Biochemist: Which surface does the binder cover on this archaeal exosome subunit?

The target sequence is: MDIDNISFRAFSHATENEDRVKKAVINVSKSEDLTCSKSCGYHGNPITIIETKITHARDIKDFLISLSEEDIKQLIDTIDLRVDDESFFYMRLDKQEAYLGNPMLNNGEDVISVKGKIKSYPQNRENAVASIKQTLDMILDKKYQNTINKK

The starting 77-residue minibinder is: GEELEELLAGLSPEERKEVKRAARTMVESLEKLASKGASKKEKEEARKLFEESRKILRKYKSKIRMPFGLYSKEELQ

Predicted structure:
């Protein structure tokens, strides 16, 4: 697998039910191994930072497959803007839809932040972009084949 | 609570009522959508209410300091 790990991070604000935020993270990551830490948000209001990481190739593949074909196409079309110089890629998911079990891209403000480490050789941004794009193309093709086989 | 009122301080009293009602509707609709006992028809209505409440909250996004979220019912009273 050309992706080494995927990490998920969400904030739980003072106005929120923290258990629901945890459930949202668990629903999209399929990981119950949560790390929770406290911080101060805007105006000093308390926030809880909820994080988890998946490292197994099967779990990473299952996460990518869980995204809609439309969202995977959007990721491919914008992937160059989502990869940094340290070979991480970034996306954001709708936190409310995640609570309902629906991993959906969201560029809004109430999100789960997703960060993945890309392995490429040599390790550089250009190769990382090519690697993740190829992985997403393979995922998209696998989803298409699964749809045809279910007919 | 008192912290909620400060987050909504940029709104008129009438706007605060609308935002609080929308936030409560969003929480209740999410609970219905997540529930195992709700019928398909109940979930379809709850989805409509969820989307409507999010639209109302987005309307006030620039005037409020309340982050969008999975709100606690207790905090919205």
């Amino acid at each position: 697998m050309d992706i080494d790990n995927i990490s998920f991070r969400a904030f739980s604000h003072a106005t929120e039910n923290e258990d629901r935020v945890k459930k949202a993270v668990i629903n999209v990551s399929k990981s119950e191994d949560l790390t929770c830490s406290k911080s101060c948000g805007y105006h000093g209001n308390p926030i809880t930072i909820i994080e988890t990481k998946i490292t197994h190739a099967r779990d990473i593949k299952d996460f990518l497959i869980s995204l809609s074909e439309e969202d995977i196409k959007q990721l491919i079309d914008t992937i160059d803007l989502r990869v940094d110089d340290e070979s991480f890629f970034y996306m954001r998911l709708d936190k409310q839809e995640a609570y309902l079990g629906n991993p959906m891209l969201n560029n809004g403000e109430d999100v789960i932040s997703v960060k993945g480490k890309i392995k490429s050789y040599p390790q550089n941004r250009e190769n990382a972009v090519a690697s993740i794009k190829q992985t997403l193309d393979m995922i998209l093709d696998k989803k298409y084949q699964n749809t045809i086989n279910k007919k | 609570g008192e912290e909620l009122e400060e987050l909504l301080a940029g709104l008129s009293p009438e706007e605060r009522k609308e935002v609080k009602r929308a936030a409560r509707t969003m929480v209740e609709s999410l609970e219905k959508l997540a529930s195992k006992g709700a019928s398909k028809k109940e979930k379809e209505e709850a989805r409509k209410l969820f989307e409507e409440s999010r639209k109302i909250l987005r309307k006030y996004k620039s005037k409020i300091r309340m982050p969008f979220g999975l709100y606690s019912k207790e905090e919205l009273q």

Structural biologist: It covers a helical patch, including target Arg20, Gln96, Tyr99 and Leu100, and the loops around target Thr15, His43 and Asp110. The binder meets it with its second and third helices and its C-terminal loop. All structures and outcomes here are predictions, with no affinity measurements behind them.

Biochemist: What does L33Y do in the second helix?

Structural biologist: Leu33 rests against target Leu100. With tyrosine, the design ranks lower. The ring still meets Leu100, but contacts shift elsewhere: some form, while binder Lys61, Pro67 and Phe68 lose packing. The larger side chain may alter how the binder sits.

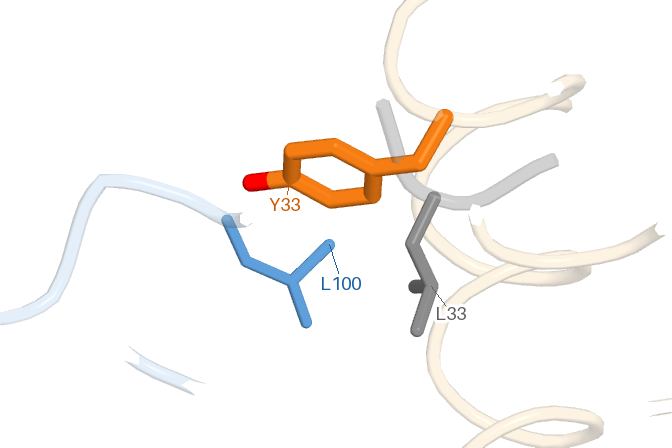
L33Y beside target Leu100, with the old side chain gray, the new one orange and target residues blue. Dashes in these pictures mark polar contacts in a single prediction; the text goes by what most predictions agree on, which may be fewer bonds.

Biochemist: And F50N, in the third helix?

Structural biologist: Phe50 lies against target Gln96. The ranking is essentially unchanged. Asparagine hydrogen-bonds to Gln96, but binder Arg54 and Gly69 lose their bonds to it, which suggests an even trade.

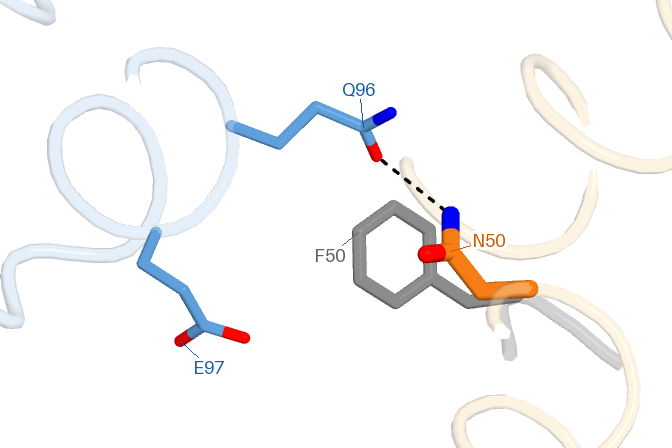
F50N with target Gln96 and Glu97.

Biochemist: What about E75N, near the C-terminus?

Structural biologist: Glu75 touches target Thr15, and the modelled interface holds level. Asparagine keeps that contact and hydrogen-bonds to the backbone of target Ala14 and Thr15. Binder Arg65 loses its hydrogen bond to target His43, perhaps offsetting the gain.

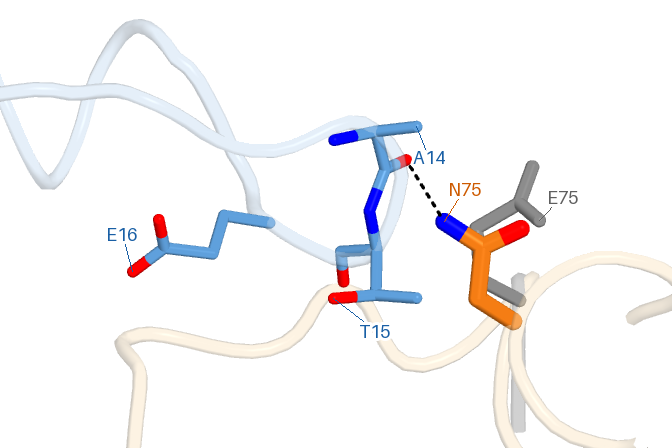
E75N with target Ala14, Thr15 and Glu16.

Biochemist: How does F68L fare in the loop?

Structural biologist: Phe68 sits against target Asp110. The modelled interface improves, making this design the current lead. Leucine reaches both Asp110 and target Gln96, although the Arg65 hydrogen bond is again lost. A smaller, branched side chain probably fits better between them.

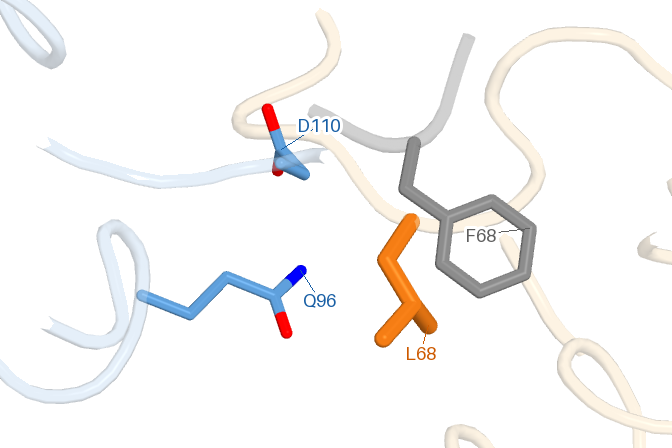
F68L with target Gln96 and Asp110.

Biochemist: Building on that, what does E51K do?

Structural biologist: Glu51, in the third helix, lies near the like charge of target Glu97. Reversing its charge leaves the ranking about the same. Lysine finds no steady partner, and the apparent repulsion probably costs little.

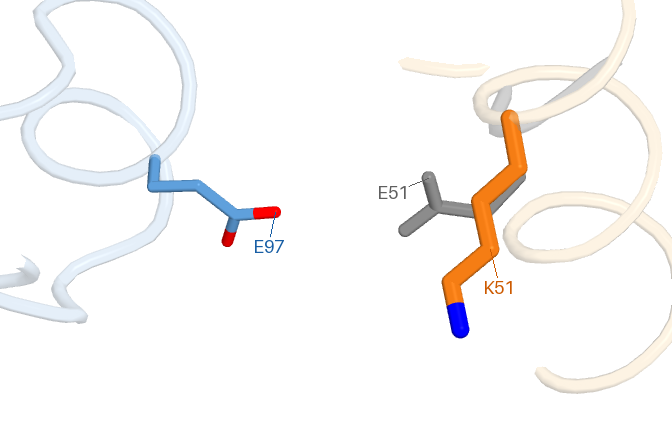
E51K with target Glu97.

Biochemist: And E3Q, in the first helix?

Structural biologist: Glu3 only grazes target Ala14 and Asn45. Predicted affinity hardly moves. Glutamine makes no lasting contact, so this position seems peripheral.

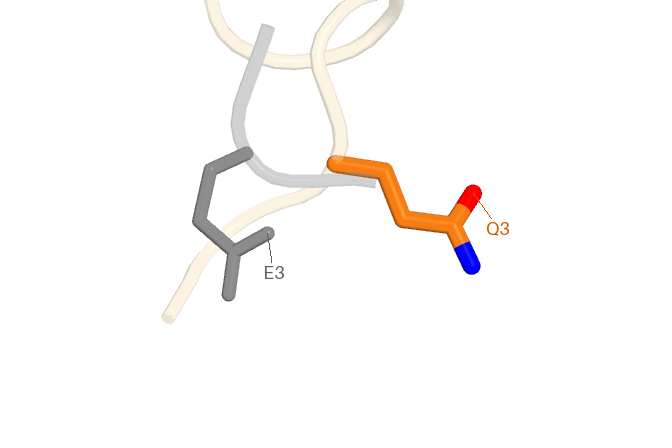
E3Q, with the old binder overlaid on the new pose and no target residue near enough to draw.

Biochemist: What happens with L70Y?

Structural biologist: Leu70, in the loop, nestles among target Arg20, Val21, Lys95, Gln96 and Tyr99, with backbone hydrogen bonding to target Glu16 and Asn17. Predicted affinity falls sharply. Tyrosine holds no steady contact, and binder Gly69, Ser72 and Glu75 lose interactions too. The pocket is probably too tight for the ring, which then dislodges the loop.

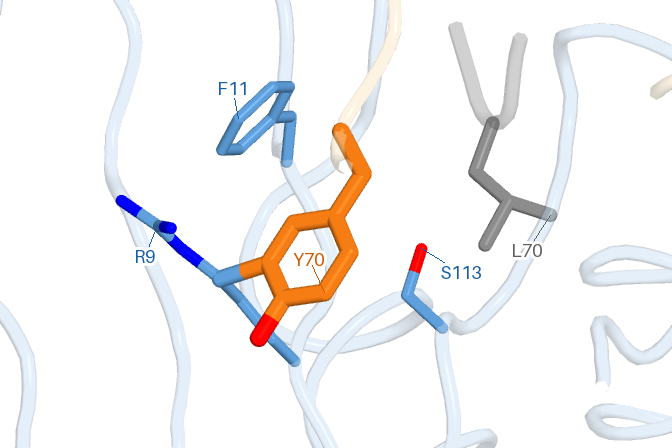
L70Y, with the old binder overlaid on the new pose, and target Arg9, Phe11 and Ser113.

Biochemist: Back at position 68, what about L68R?

Structural biologist: Leu68 contacts target Gln96 and Asp110. The modelled interface deteriorates. Arginine merely brushes those residues and target Asp94 and Asn106. Despite the nearby acids, snug packing apparently matters more here than positive charge.

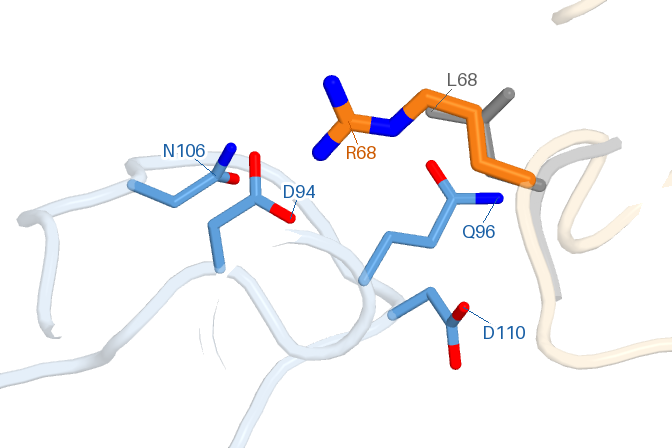
L68R with target Asp94, Gln96, Asn106 and Asp110.

Biochemist: And R54D, in the third helix?

Structural biologist: Arg54 forms a salt bridge with target Asp94. This design ranks far lower than the current lead. Aspartate has no stable contact with the target. The likely cost is losing the bridge while placing a negative charge opposite an acidic patch.

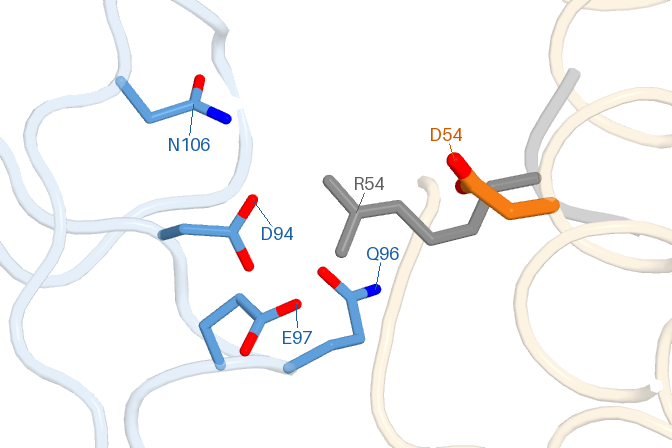
R54D with target Asp94, Gln96, Glu97 and Asn106.

Biochemist: What does E75Q do?

Structural biologist: Glu75 leans on target Thr15, and the change makes no real difference to the ranking. Glutamine keeps the same contact. Together with the asparagine result, that suggests the charge is dispensable.

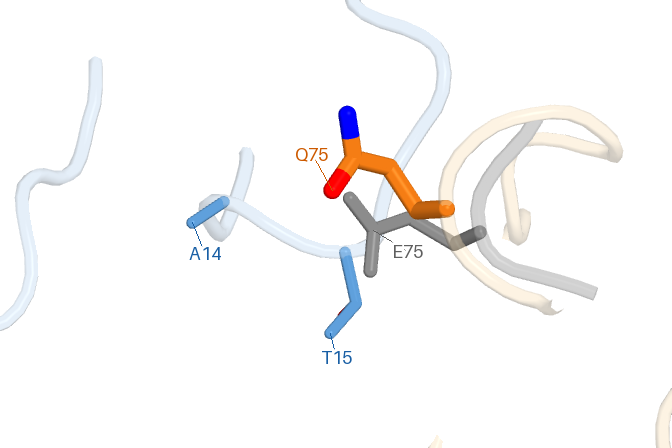
E75Q with target Ala14 and Thr15.

Biochemist: How about Y71L, in the loop?

Structural biologist: Tyr71 also lies against target Thr15. Predicted affinity rises, and the change joins F68L in the current lead. Leucine retains the contact, while binder Met66 gains packing with target Asn45, and binder Pro67 with target Asp110. The smaller residue may let the loop settle more closely.

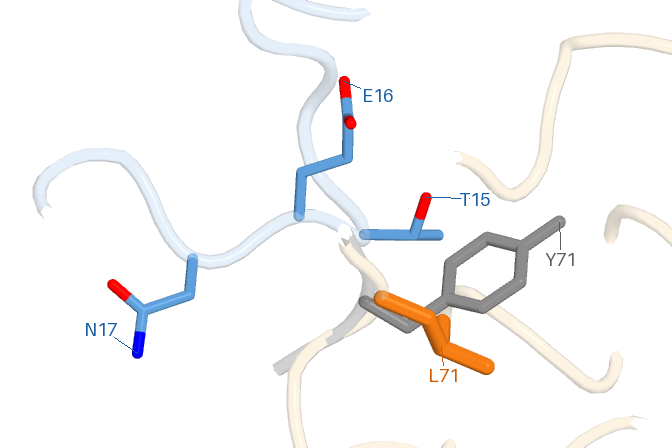
Y71L with target Thr15, Glu16 and Asn17.

Biochemist: What comes of M26N, in the second helix?

Structural biologist: Met26 scarcely reaches target Gln96. The design ranks alongside the current lead. Asparagine hydrogen-bonds to Gln96, but binder Arg54 loses its own bond there and a salt bridge to target Glu97. As at position 50, one polar contact seems to displace others.

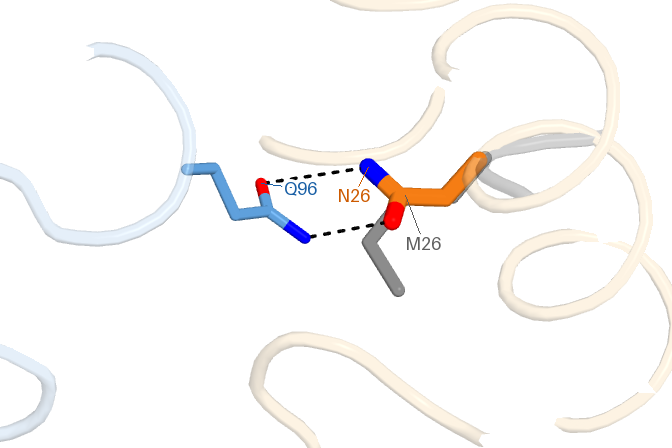
M26N with target Gln96.

Biochemist: And M66H, in the loop?

Structural biologist: Met66 touches target His13 and Asn45. The design ranks higher and becomes the current lead. Histidine keeps only the His13 contact. Binder Pro67 trades His13 for target Glu109, binder Glu3 meets target Thr15, and binder Arg54 loses its bridge to target Glu97. The loop may sit better, but these mixed shifts don't clearly explain the gain.

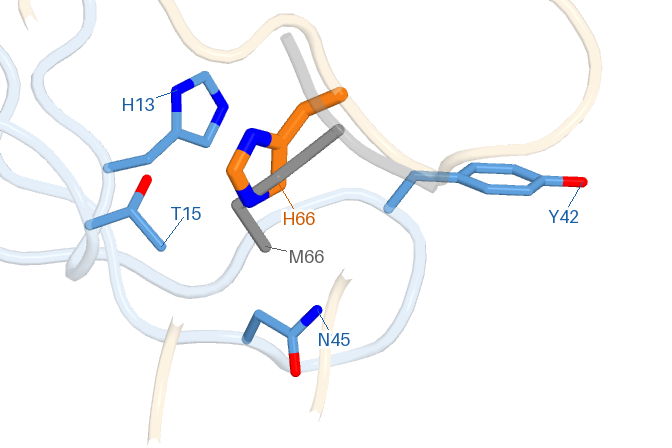
M66H with target His13, Thr15, Tyr42 and Asn45.

Biochemist: What does M26F do?

Structural biologist: Met26 still just skims target Gln96. With phenylalanine, predicted affinity falls. The ring packs against Gln96 and binder His66 gains a contact with target Thr15, so the contacts don't account for the loss. Perhaps a bulky nonpolar ring suits that polar neighbourhood poorly.

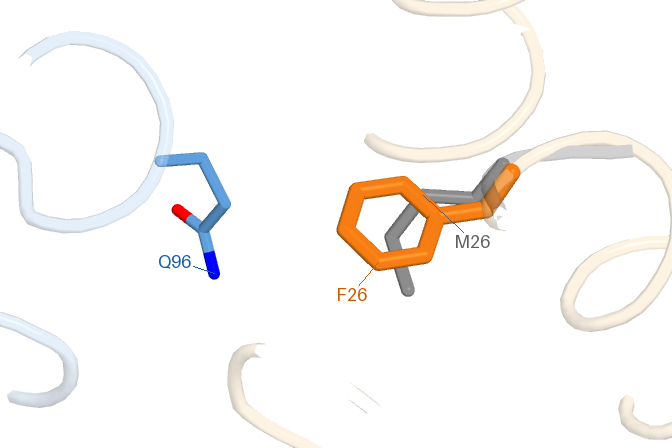
M26F with target Gln96.

Biochemist: How does R65Y fare?

Structural biologist: Arg65, in the loop, rests on target His43. The modelled interface is neither better nor worse. Tyrosine spans His43 and target Asn45, and binder His66 picks up target Thr15, but the extra contact apparently adds little.

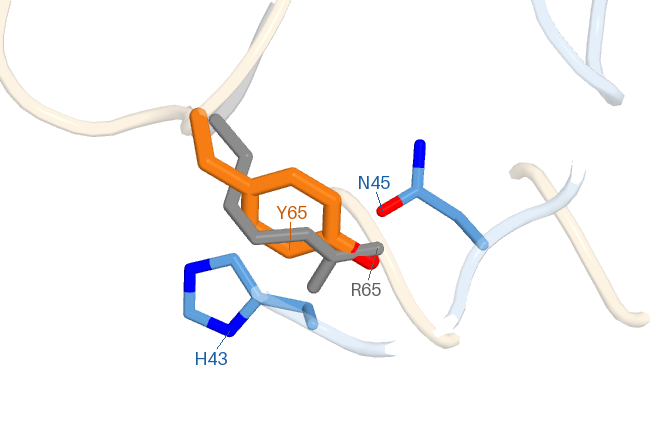
R65Y with target His43 and Asn45.

Biochemist: And A34Y, in the second helix?

Structural biologist: Ala34 touches target Tyr99. Predicted affinity stays about level. Tyrosine reaches target Leu100 as well, and binder Arg65 gains a contact with target Tyr42. There seems to be room for a ring here, but no need for one.

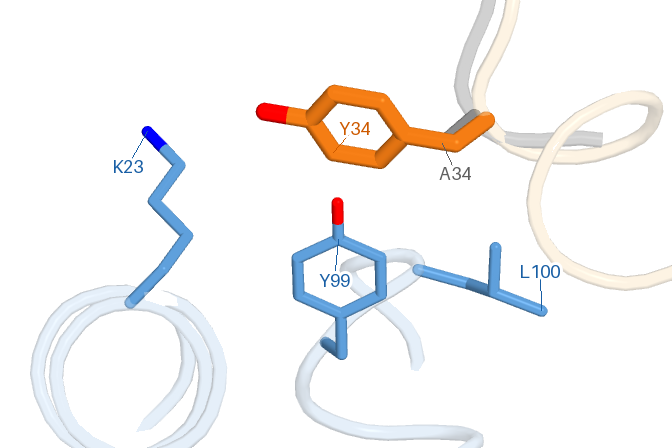
A34Y with target Lys23, Tyr99 and Leu100.

Biochemist: Which design is best overall?

Structural biologist: The one carrying F68L, Y71L and M66H. It ranks far higher than the start, and its interface is predicted with confidence.

Its sequence is: GEELEELLAGLSPEERKEVKRAARTMVESLEKLASKGASKKEKEEARKLFEESRKILRKYKSKIRHPLGLLSKEELQ

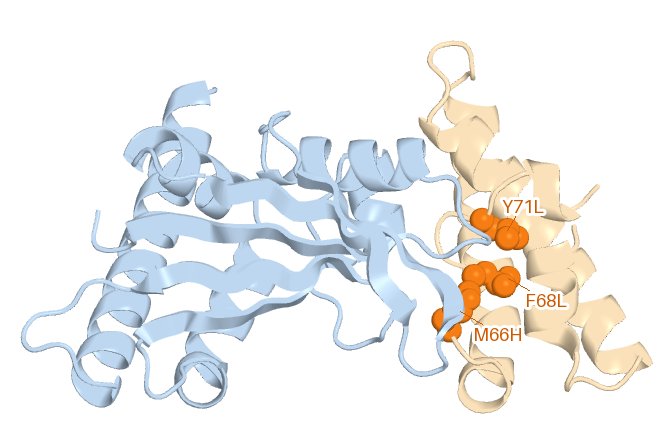
The whole final complex, with the target pale blue, the binder pale orange and the side chains changed by M66H, F68L and Y71L as orange spheres.

Biochemist: So what does this target want from a binder?

Structural biologist: The predictions favor keeping two anchors: binder Leu70, in the pocket lined by target Arg20, Val21, Lys95, Gln96 and Tyr99, and binder Arg54, paired with target Asp94. Around them, the best model retains backbone hydrogen bonds along target Thr15 to Asn17 and nonpolar packing from binder Leu30, Leu33 and Ala34 across target Tyr99 and Leu100. Binder Glu31 and Arg47 also form salt bridges with target Arg20 and Glu97 respectively, though no change tests them.

In the binder's loop, the predictions prefer leucine to the original aromatics at 68 and 71, and histidine to methionine at 66. They disfavor tyrosine at 70 and aspartate at 54 most strongly, and also tyrosine at 33, phenylalanine at 26 and arginine at 68. Extra hydrogen bonds from binder positions 26, 50 and 75, or wider contact from 34 and 65, bring no net predicted gain. What the models appear to reward is a closely fitting loop with both anchors intact.